The target is the bacterial ribosomal silencing factor RsfS.

Target sequence: MSSIAGAEPARPRRTVPATTDTHATALAAAREALKKKAADVVVLDLRALTGVCDYFIIATGRTDTQVRAIADQVEEGMKEQGQRVWHVEGHRSGRWVLLDFVDIVVHVFDPDARDLYQLEKLWRDAGREEIADD

Starting binder, a nanobody numbered sequentially along its chain: QVQLQESGGGLVQAGGSLRLSCAASGSLSSNNMRDWDRQAPGKQRELVATIIARRFTKYADSVKGRFTISRDNAKNTVYLQMNSLKPEDTAVYYCNALDVDDDGDLGDYWGQGTQVTVSS

Here is the predicted structure of the unmutated complex.
């Protein structure tokens, strides 16, 4: 996967092998976020609502530095588990970092950005699972 | 410093179609979400459609299956394709962009609105 100046590659077609459990993948991403002390980590089940992806994972960092650190940990930890990110948006600003793994999408917000856009309210009809740190 | 301008509104018969455009002037640097809202006379502004990044869309129940939001980041433009229009779709339609400026401040930008009128 490589980019030519300013162009984005075509999004990979969704393929769900018979042995892939995307809920387990979503939980793995949530646990990676918790390694950098993400707050208010939730998993939204979108499978009944859209065919575009299976889960959103939403997490909060207190500062732009922590938001970027959480996003970096999720990307690196998921890569170590064989899940390469397809597209990243918002990393430089650290206010809303979006990590698109095709079947799951991780959203890392600072508190003000999370409160402003309230994706959980937008997707209130999704199944919701809060992920607590041990 | 970012200005949004809607266009494409007008008068249309019920069952007809319109395509709204929202062009941004200036540079949008960290903009993950664009919205279309509408406000009918005497009513509260309501969210019509949202697009996150380039592919994660959500619609108000009243417009599902009839309206489609899309974006072209190279042109700094968001579209709302409105099909099968009903008189209850009559409203001023506003576009919105959230952007982070050079100082790291969250910018919440709105256009001036474009009137859509659907006659029965």

All structures and effects here are computed rather than measured, and come from comparing the scores of predicted interfaces.

## Mutant 1: N32L/A53D

Q: The starting binder is the first reference. Its N32, in CDR1, rests on target W96 and hydrogen-bonds to that residue's backbone, while A53, in CDR2, only grazes target E89 and L98. How does N32L/A53D compare?

A: The pair is predicted to be tolerated, with no gain, so the reference stays. L32 trades the hydrogen bond for packing against target E89, W96 and L98. D53 hydrogen-bonds to target H87 but sits near the like charges of target E89 and D100, so benefits and costs may cancel.

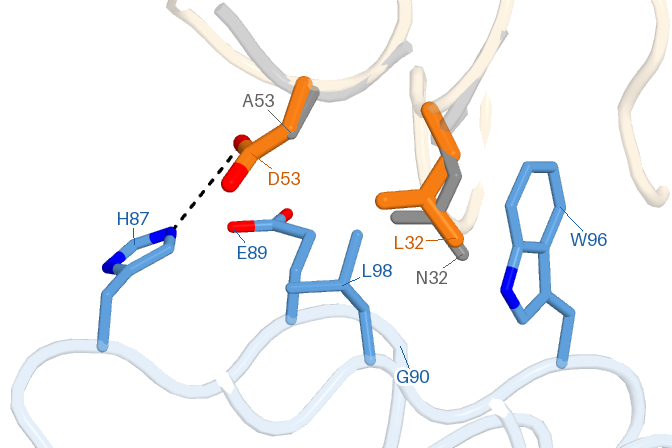
N32L/A53D near target H87, E89, W96 and L98, with old side chains in gray, new ones in orange and target residues in blue. Here and below, any dashes link polar atoms that lie close in one sampled model; a bond that most other predictions lack is treated as absent in the text.

## Mutant 2: K58M/L106D

Q: Binder K58, in CDR2, lies against target L122 and W123 and forms a salt bridge with D125. Binder L106, in CDR3, packs against target R95, A113 and L116. What does K58M/L106D do?

A: It is far inferior by the score. The model cannot place this binder reliably, so there are no new contacts to read. Putting a charge against the nonpolar A113 and L116 is a plausible cause, but the two mutations cannot be separated.

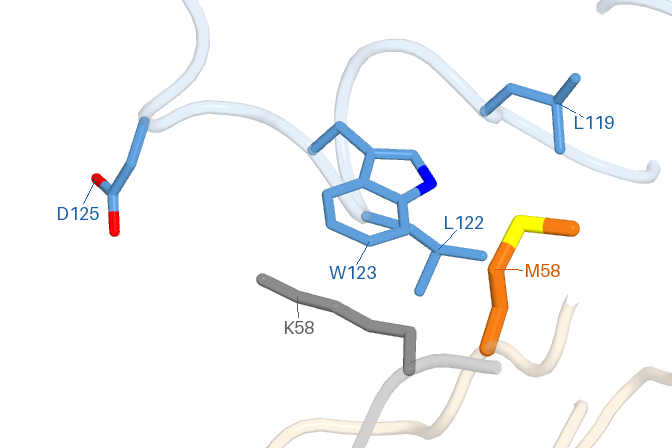
K58M beside target L122, W123 and D125.

## Mutant 3: N32I

Q: Binder N32 meets target W96 through both packing and a backbone hydrogen bond. What happens with N32I alone?

A: The score is essentially unchanged. Like leucine, isoleucine gives up the hydrogen bond and touches target E89, W96 and L98. The extra nonpolar contact seems only to make up for what is lost, which includes the binder's K58 salt bridge.

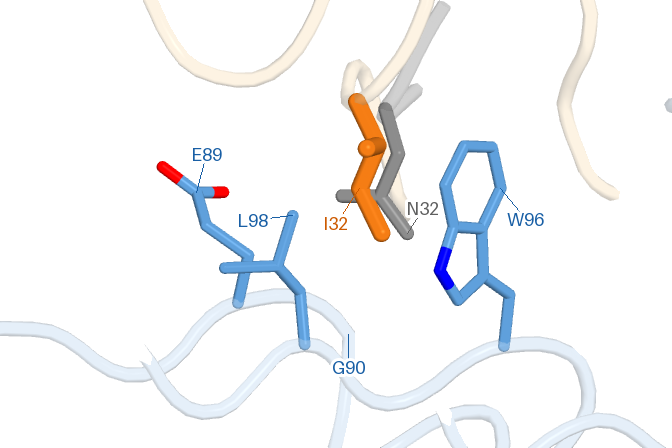
N32I beside target E89, W96 and L98.

## Mutant 4: F56S

Q: Binder F56, in CDR2, nestles among the target's V52, C53, F56 and V105. What is the effect of F56S?

A: This single mutation is predicted to be severely damaging. No reliable binding mode emerges. Serine is small and polar, and probably leaves bare a hydrophobic patch that the phenyl ring covers well.

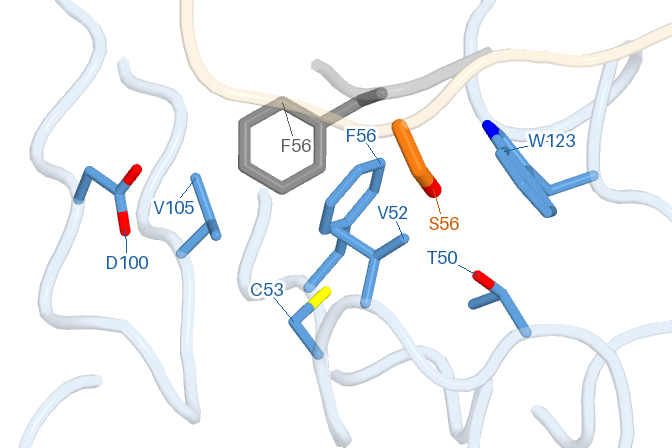
F56S overlaid on the reference pose, with target V52, C53, F56 and V105.

## Mutant 5: I52W/R55E

Q: In CDR2, binder I52 touches target W96 and L119. Binder R55 forms a salt bridge with target D100, hydrogen-bonds to the backbone of V52 and V102, and packs against V52 and the like-charged R11. How does I52W/R55E fare?

A: The result is a large predicted loss. The binder's placement becomes uncertain. Tryptophan may be too bulky for the space, or glutamate may be repelled by target D100, and this mutant cannot tell us which.

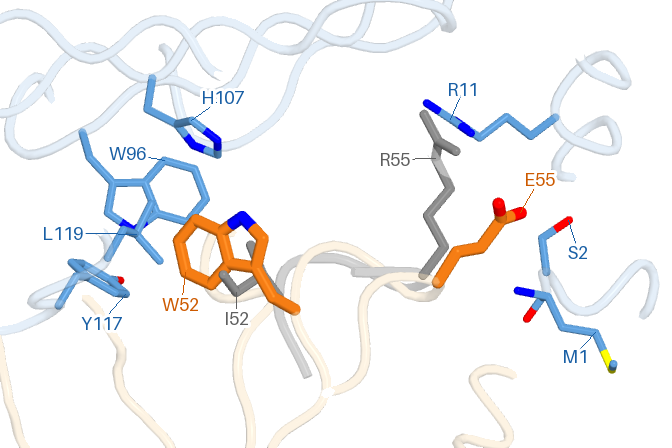
I52W/R55E with target R11, W96, Y117 and L119.

## Mutant 6: K58Y

Q: Binder K58 lays its chain along target L122 and W123 and pairs its charge with D125. What follows from K58Y?

A: The mutation is computed to be neutral. Tyrosine keeps the packing against L122 and W123 without the salt bridge, which suggests that this charge pair is dispensable. In CDR1, binder N31 takes over contact with target W96 from N32 and M33.

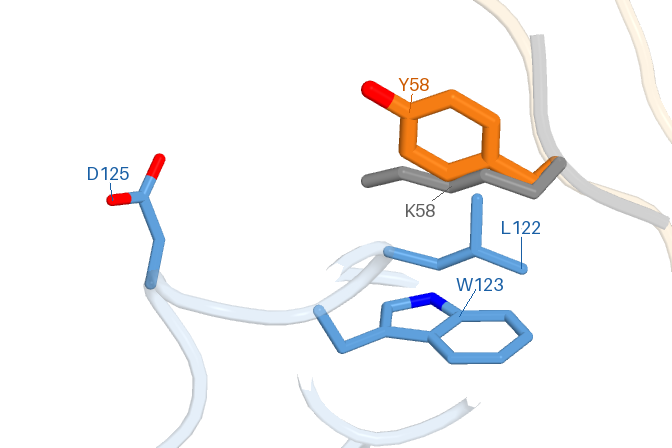
K58Y beside target L122, W123 and D125.

## Mutant 7: R55H

Q: Binder R55 holds a salt bridge to target D100 and two hydrogen bonds to the target backbone, while lying close to target R11. How does R55H compare?

A: It is level with the reference by the score. Histidine loses those polar bonds and packs against target R11 and W86, and binder D102 picks up a salt bridge with target R92. Relief of the repulsion between the two arginines may offset the lost bonds.

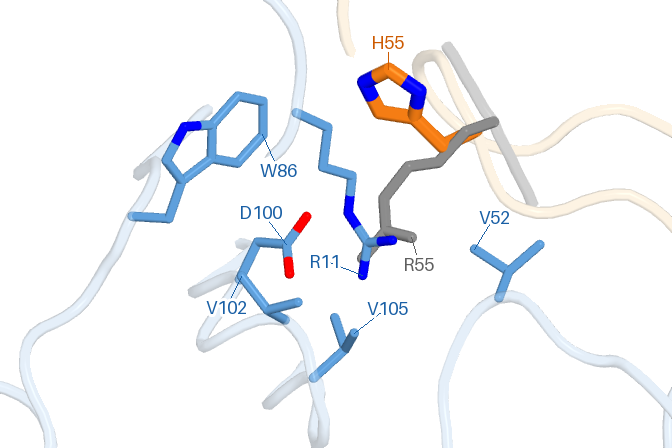
R55H among target R11, V52, W86 and D100.

## Mutant 8: I52T/L106V

Q: Binder I52 contacts target W96 and L119, and binder L106 contacts target R95, A113 and L116. What comes of the smaller side chains in I52T/L106V?

A: This mutant is predicted to bind more weakly. It adopts a different pose, with T52 against target V102 and hydrogen-bonded to D103, and V106 against target E80. Trimming two hydrophobic side chains may loosen the original fit, though neither mutation can be blamed individually.

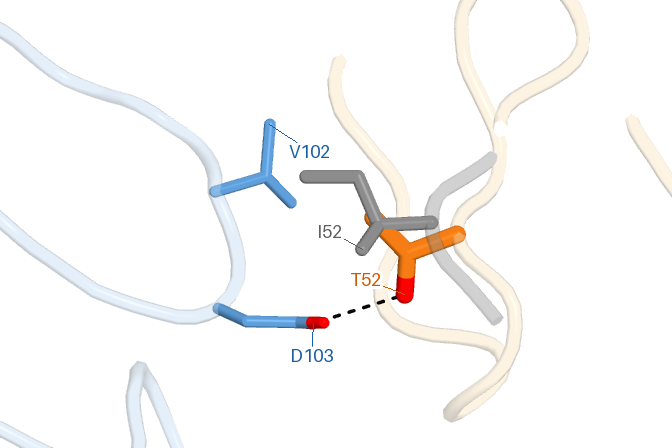
I52T with target V102 and D103, the reference binder overlaid on the mutant's pose.

## Mutant 9: F56G/L106Y

Q: Binder F56 covers the target patch around V52 and V105, while binder L106 sits by the helix carrying target A113 and L116. What does F56G/L106Y do?

A: It is computed to be strongly unfavorable. The model finds no dependable arrangement for the complex. Given F56S, removing the ring could be enough to explain this, so we learn little about tyrosine at position 106.

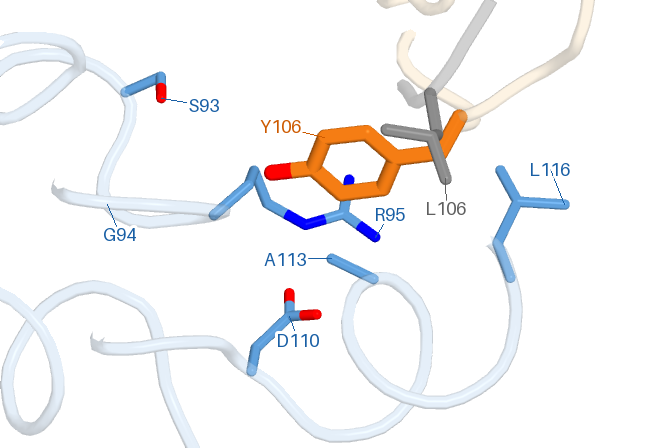
L106Y overlaid on the reference pose, with target R95, A113 and L116.

## Mutant 10: R55Q

Q: Binder R55 reaches target R11, V52, D100 and V102. What is the effect of the uncharged R55Q?

A: Neither gain nor loss is predicted. Glutamine only brushes target R11, V52 and D100, while binder S30 gains a hydrogen bond to target E89. Together with R55H, this suggests that the arginine's many contacts add little net benefit.

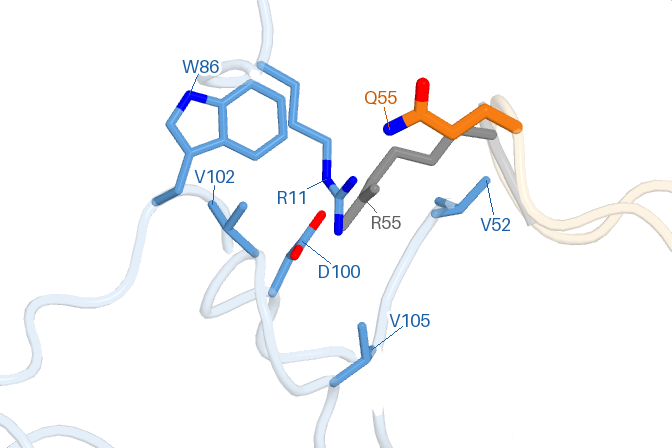
R55Q among target R11, V52, D100 and V102.

## Mutant 11: G104Y

Q: Binder G104, in CDR3, uses its backbone to hydrogen-bond to target R95. How does G104Y fare?

A: Tyrosine is predicted to be tolerated, without improving on the reference. The pose shifts and binder N31 moves onto target E89 and W96, but the new ring makes no lasting contact with the target. Bulk alone appears to offer nothing here.

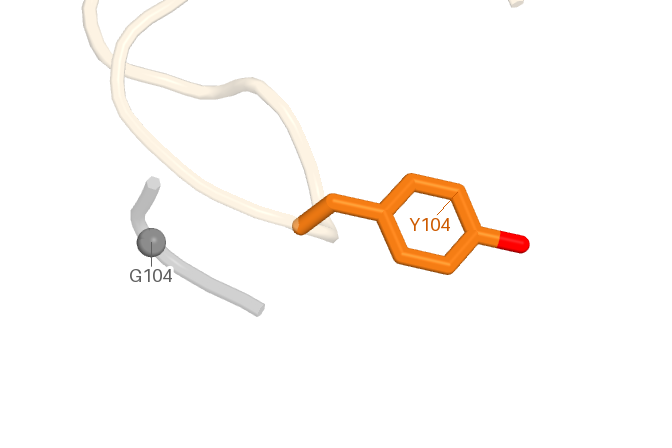
G104Y, with the reference binder overlaid on the mutant's pose and no target residue near enough to draw.

## Mutant 12: F56E

Q: The ring of binder F56 lies against the target's V52, C53, F56 and V105. What happens with F56E?

A: The mutant is predicted to bind far more weakly. Again no trustworthy pose is found. Glutamate is longer than serine, but burying its charge in a nonpolar patch is likely to be costly. All three replacements point to a need for a large hydrophobic side chain.

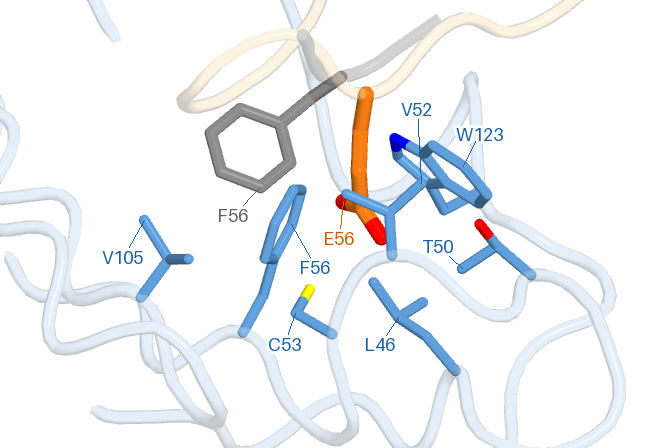
F56E overlaid on the reference pose, with target V52, C53, F56 and V105.

## Mutant 13: G104D

Q: Binder G104 has no side chain and meets target R95 through a backbone hydrogen bond. How does G104D compare?

A: It is superior by the score and becomes the reference. Aspartate forms a salt bridge with target R95. The pose shifts, and binder N31 replaces N32 against target W96. G104Y brings a similar CDR1 rearrangement without a gain, so the complementary charge is the likelier explanation.

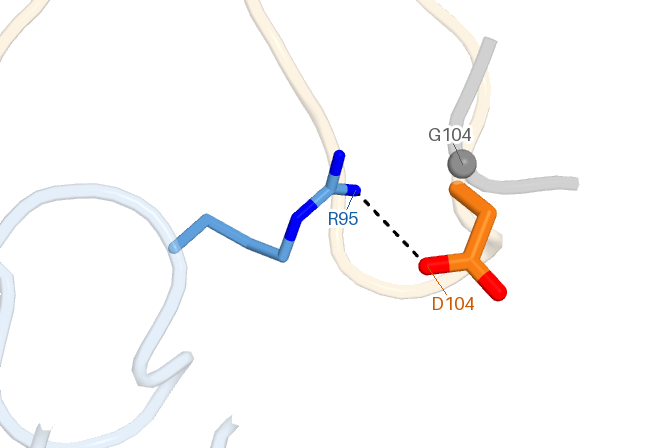
G104D with target R95, the previous binder overlaid on the mutant's pose.

## Mutant 14: N31G

Q: In the reference, which now carries G104D, binder N31 packs against target E89 and W96 and hydrogen-bonds to the W96 backbone. What does N31G do?

A: The mutation is computed to be unfavorable and is not kept. Glycine holds no stable contact with the target, and binder K58 loses a hydrogen bond to the backbone of target L122. Position 31 apparently needs a side chain to cover this part of the target's strands.

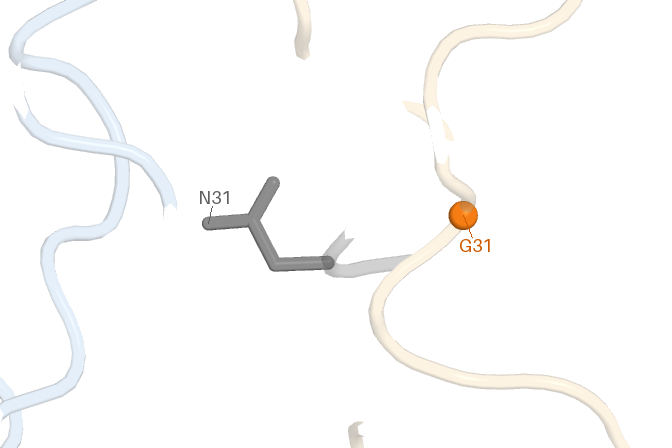
N31G, with the reference binder overlaid on the mutant's pose and no target residue near enough to draw.

## Mutant 15: N31L/D99F

Q: Binder N31 sits on target E89 and W96, while binder D99, in CDR3, makes only glancing contact with target L116 and Y117. What is the outcome of N31L/D99F?

A: The pair is predicted to be advantageous, and both mutations join G104D in the reference. L31 packs against target E89, W96 and also L98, and F99 hydrogen-bonds through its backbone to target Y117. Binder D104 gains contacts with target R92 and S93, including a salt bridge to the arginine. Better nonpolar coverage at 31 and removal of a charge at 99 could each help, but the credit cannot be divided.

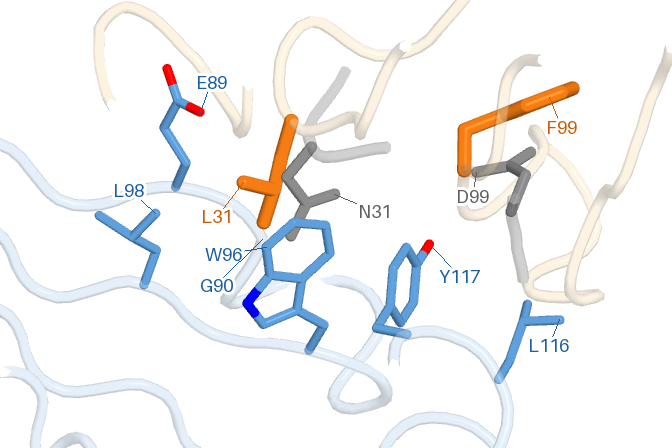
N31L/D99F with target E89, W96, L98, L116 and Y117.

## Mutant 16: L31Y

Q: Binder L31 now touches target E89, W96 and L98. How does L31Y compare?

A: A large loss is predicted, and leucine stays. Tyrosine still reaches E89 and W96 but misses target L98, and binder M33 loses touch with target Y117. The ring may be too large to settle here, although these few contact changes do not fully explain so steep a drop.

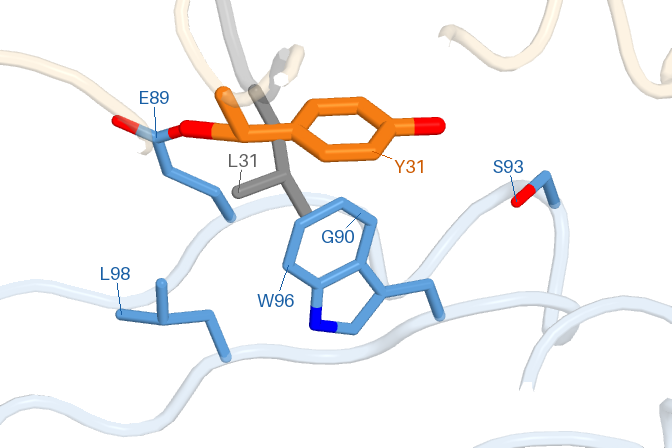
L31Y beside target E89, W96 and L98.

## Mutant 17: M33R

Q: Binder M33, in CDR1, leans on target Y117. What is the effect of M33R?

A: This mutant is predicted to bind more tightly and becomes the reference. Arginine keeps the packing and adds a hydrogen bond to the Y117 backbone, probably because it combines a long chain with a donor at the tip. Elsewhere, binder I52 gains contact with target W123 and binder R54 pairs with target E8, while binder R55 gives up two hydrogen bonds.

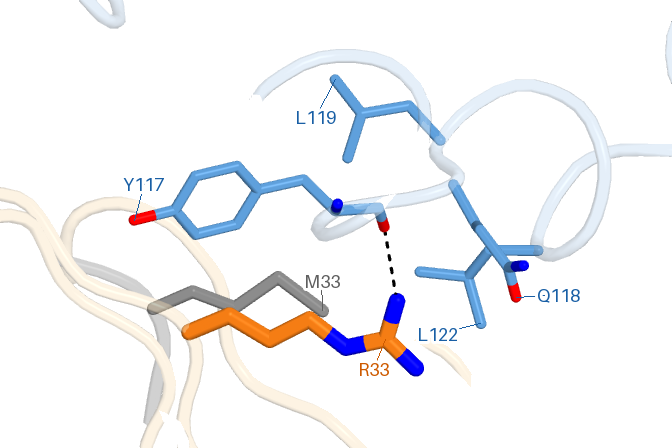
M33R beside target Y117, Q118, L119 and L122.

## Mutant 18: R33V/D108M

Q: Binder R33 packs against target Y117 and hydrogen-bonds to its backbone, and binder D108, in CDR3, lightly touches target L116. What does R33V/D108M do?

A: The pair is computed to be highly unfavorable, so the reference stands. V33 touches target W96 instead of Y117, M108 has no persistent target contact, and binder I52 and F56 both lose target W123. Valine's short reach is a plausible cause, but D108M may contribute too.

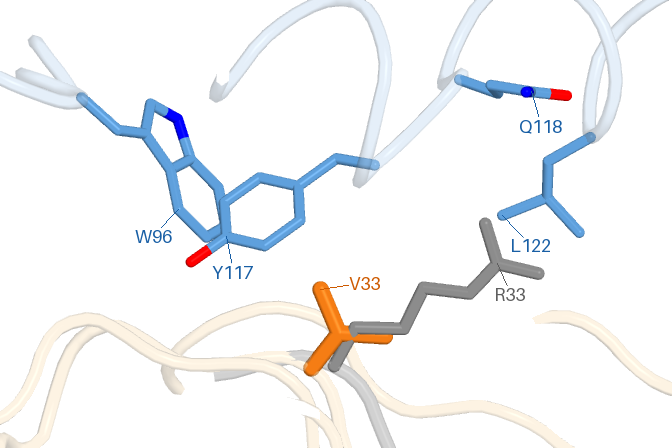
R33V with target W96, Y117, Q118 and L122.

## What the predictions favor

The best design carries N31L/M33R/D99F/G104D and is far superior to the starting binder by the score, with a confidently modelled interface.

Final sequence: QVQLQESGGGLVQAGGSLRLSCAASGSLSSLNRRDWDRQAPGKQRELVATIIARRFTKYADSVKGRFTISRDNAKNTVYLQMNSLKPEDTAVYYCNALFVDDDDDLGDYWGQGTQVTVSS

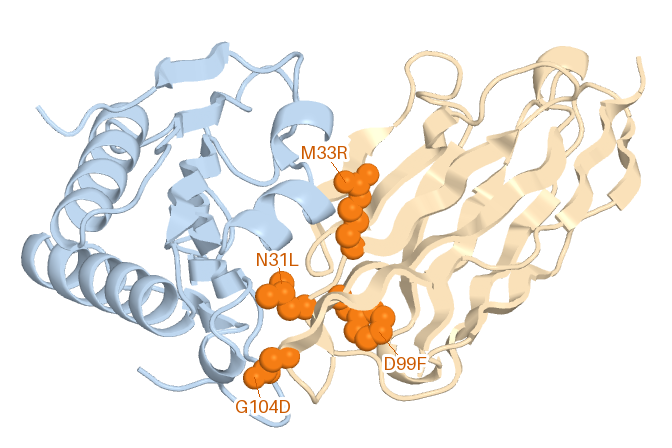
The whole final complex, with the target in pale blue, the binder in pale orange and the mutated side chains as orange spheres.

The predictions favor a hydrophobic core with well-placed polar contacts around it. The clearest requirement is a large nonpolar side chain at binder position 56, where phenylalanine covers the target's V52, C53, F56, V105 and W123. Binder I52 and L106 add packing at target W96 and L116 respectively. Every mutant that changes either is inferior by the score, though always with a second mutation present.

At binder position 31, a medium-sized side chain suits target E89, W96 and L98, with leucine appearing in the best design. Position 33 favors a long hydrogen-bond donor that reaches target Y117, and position 104 favors an acid near target R92 and R95. Binder L98 and the backbone at 99 and 100 also engage target Y117, but the value of the F99 side chain is unresolved.

Binder positions 32, 55 and 58 look more forgiving, since each accepts a substitution that removes its polar bonds. The predictions argue against small or charged residues at 56, against glycine or tyrosine at 31, and, less certainly, against shortening 33 or altering 52 and 106.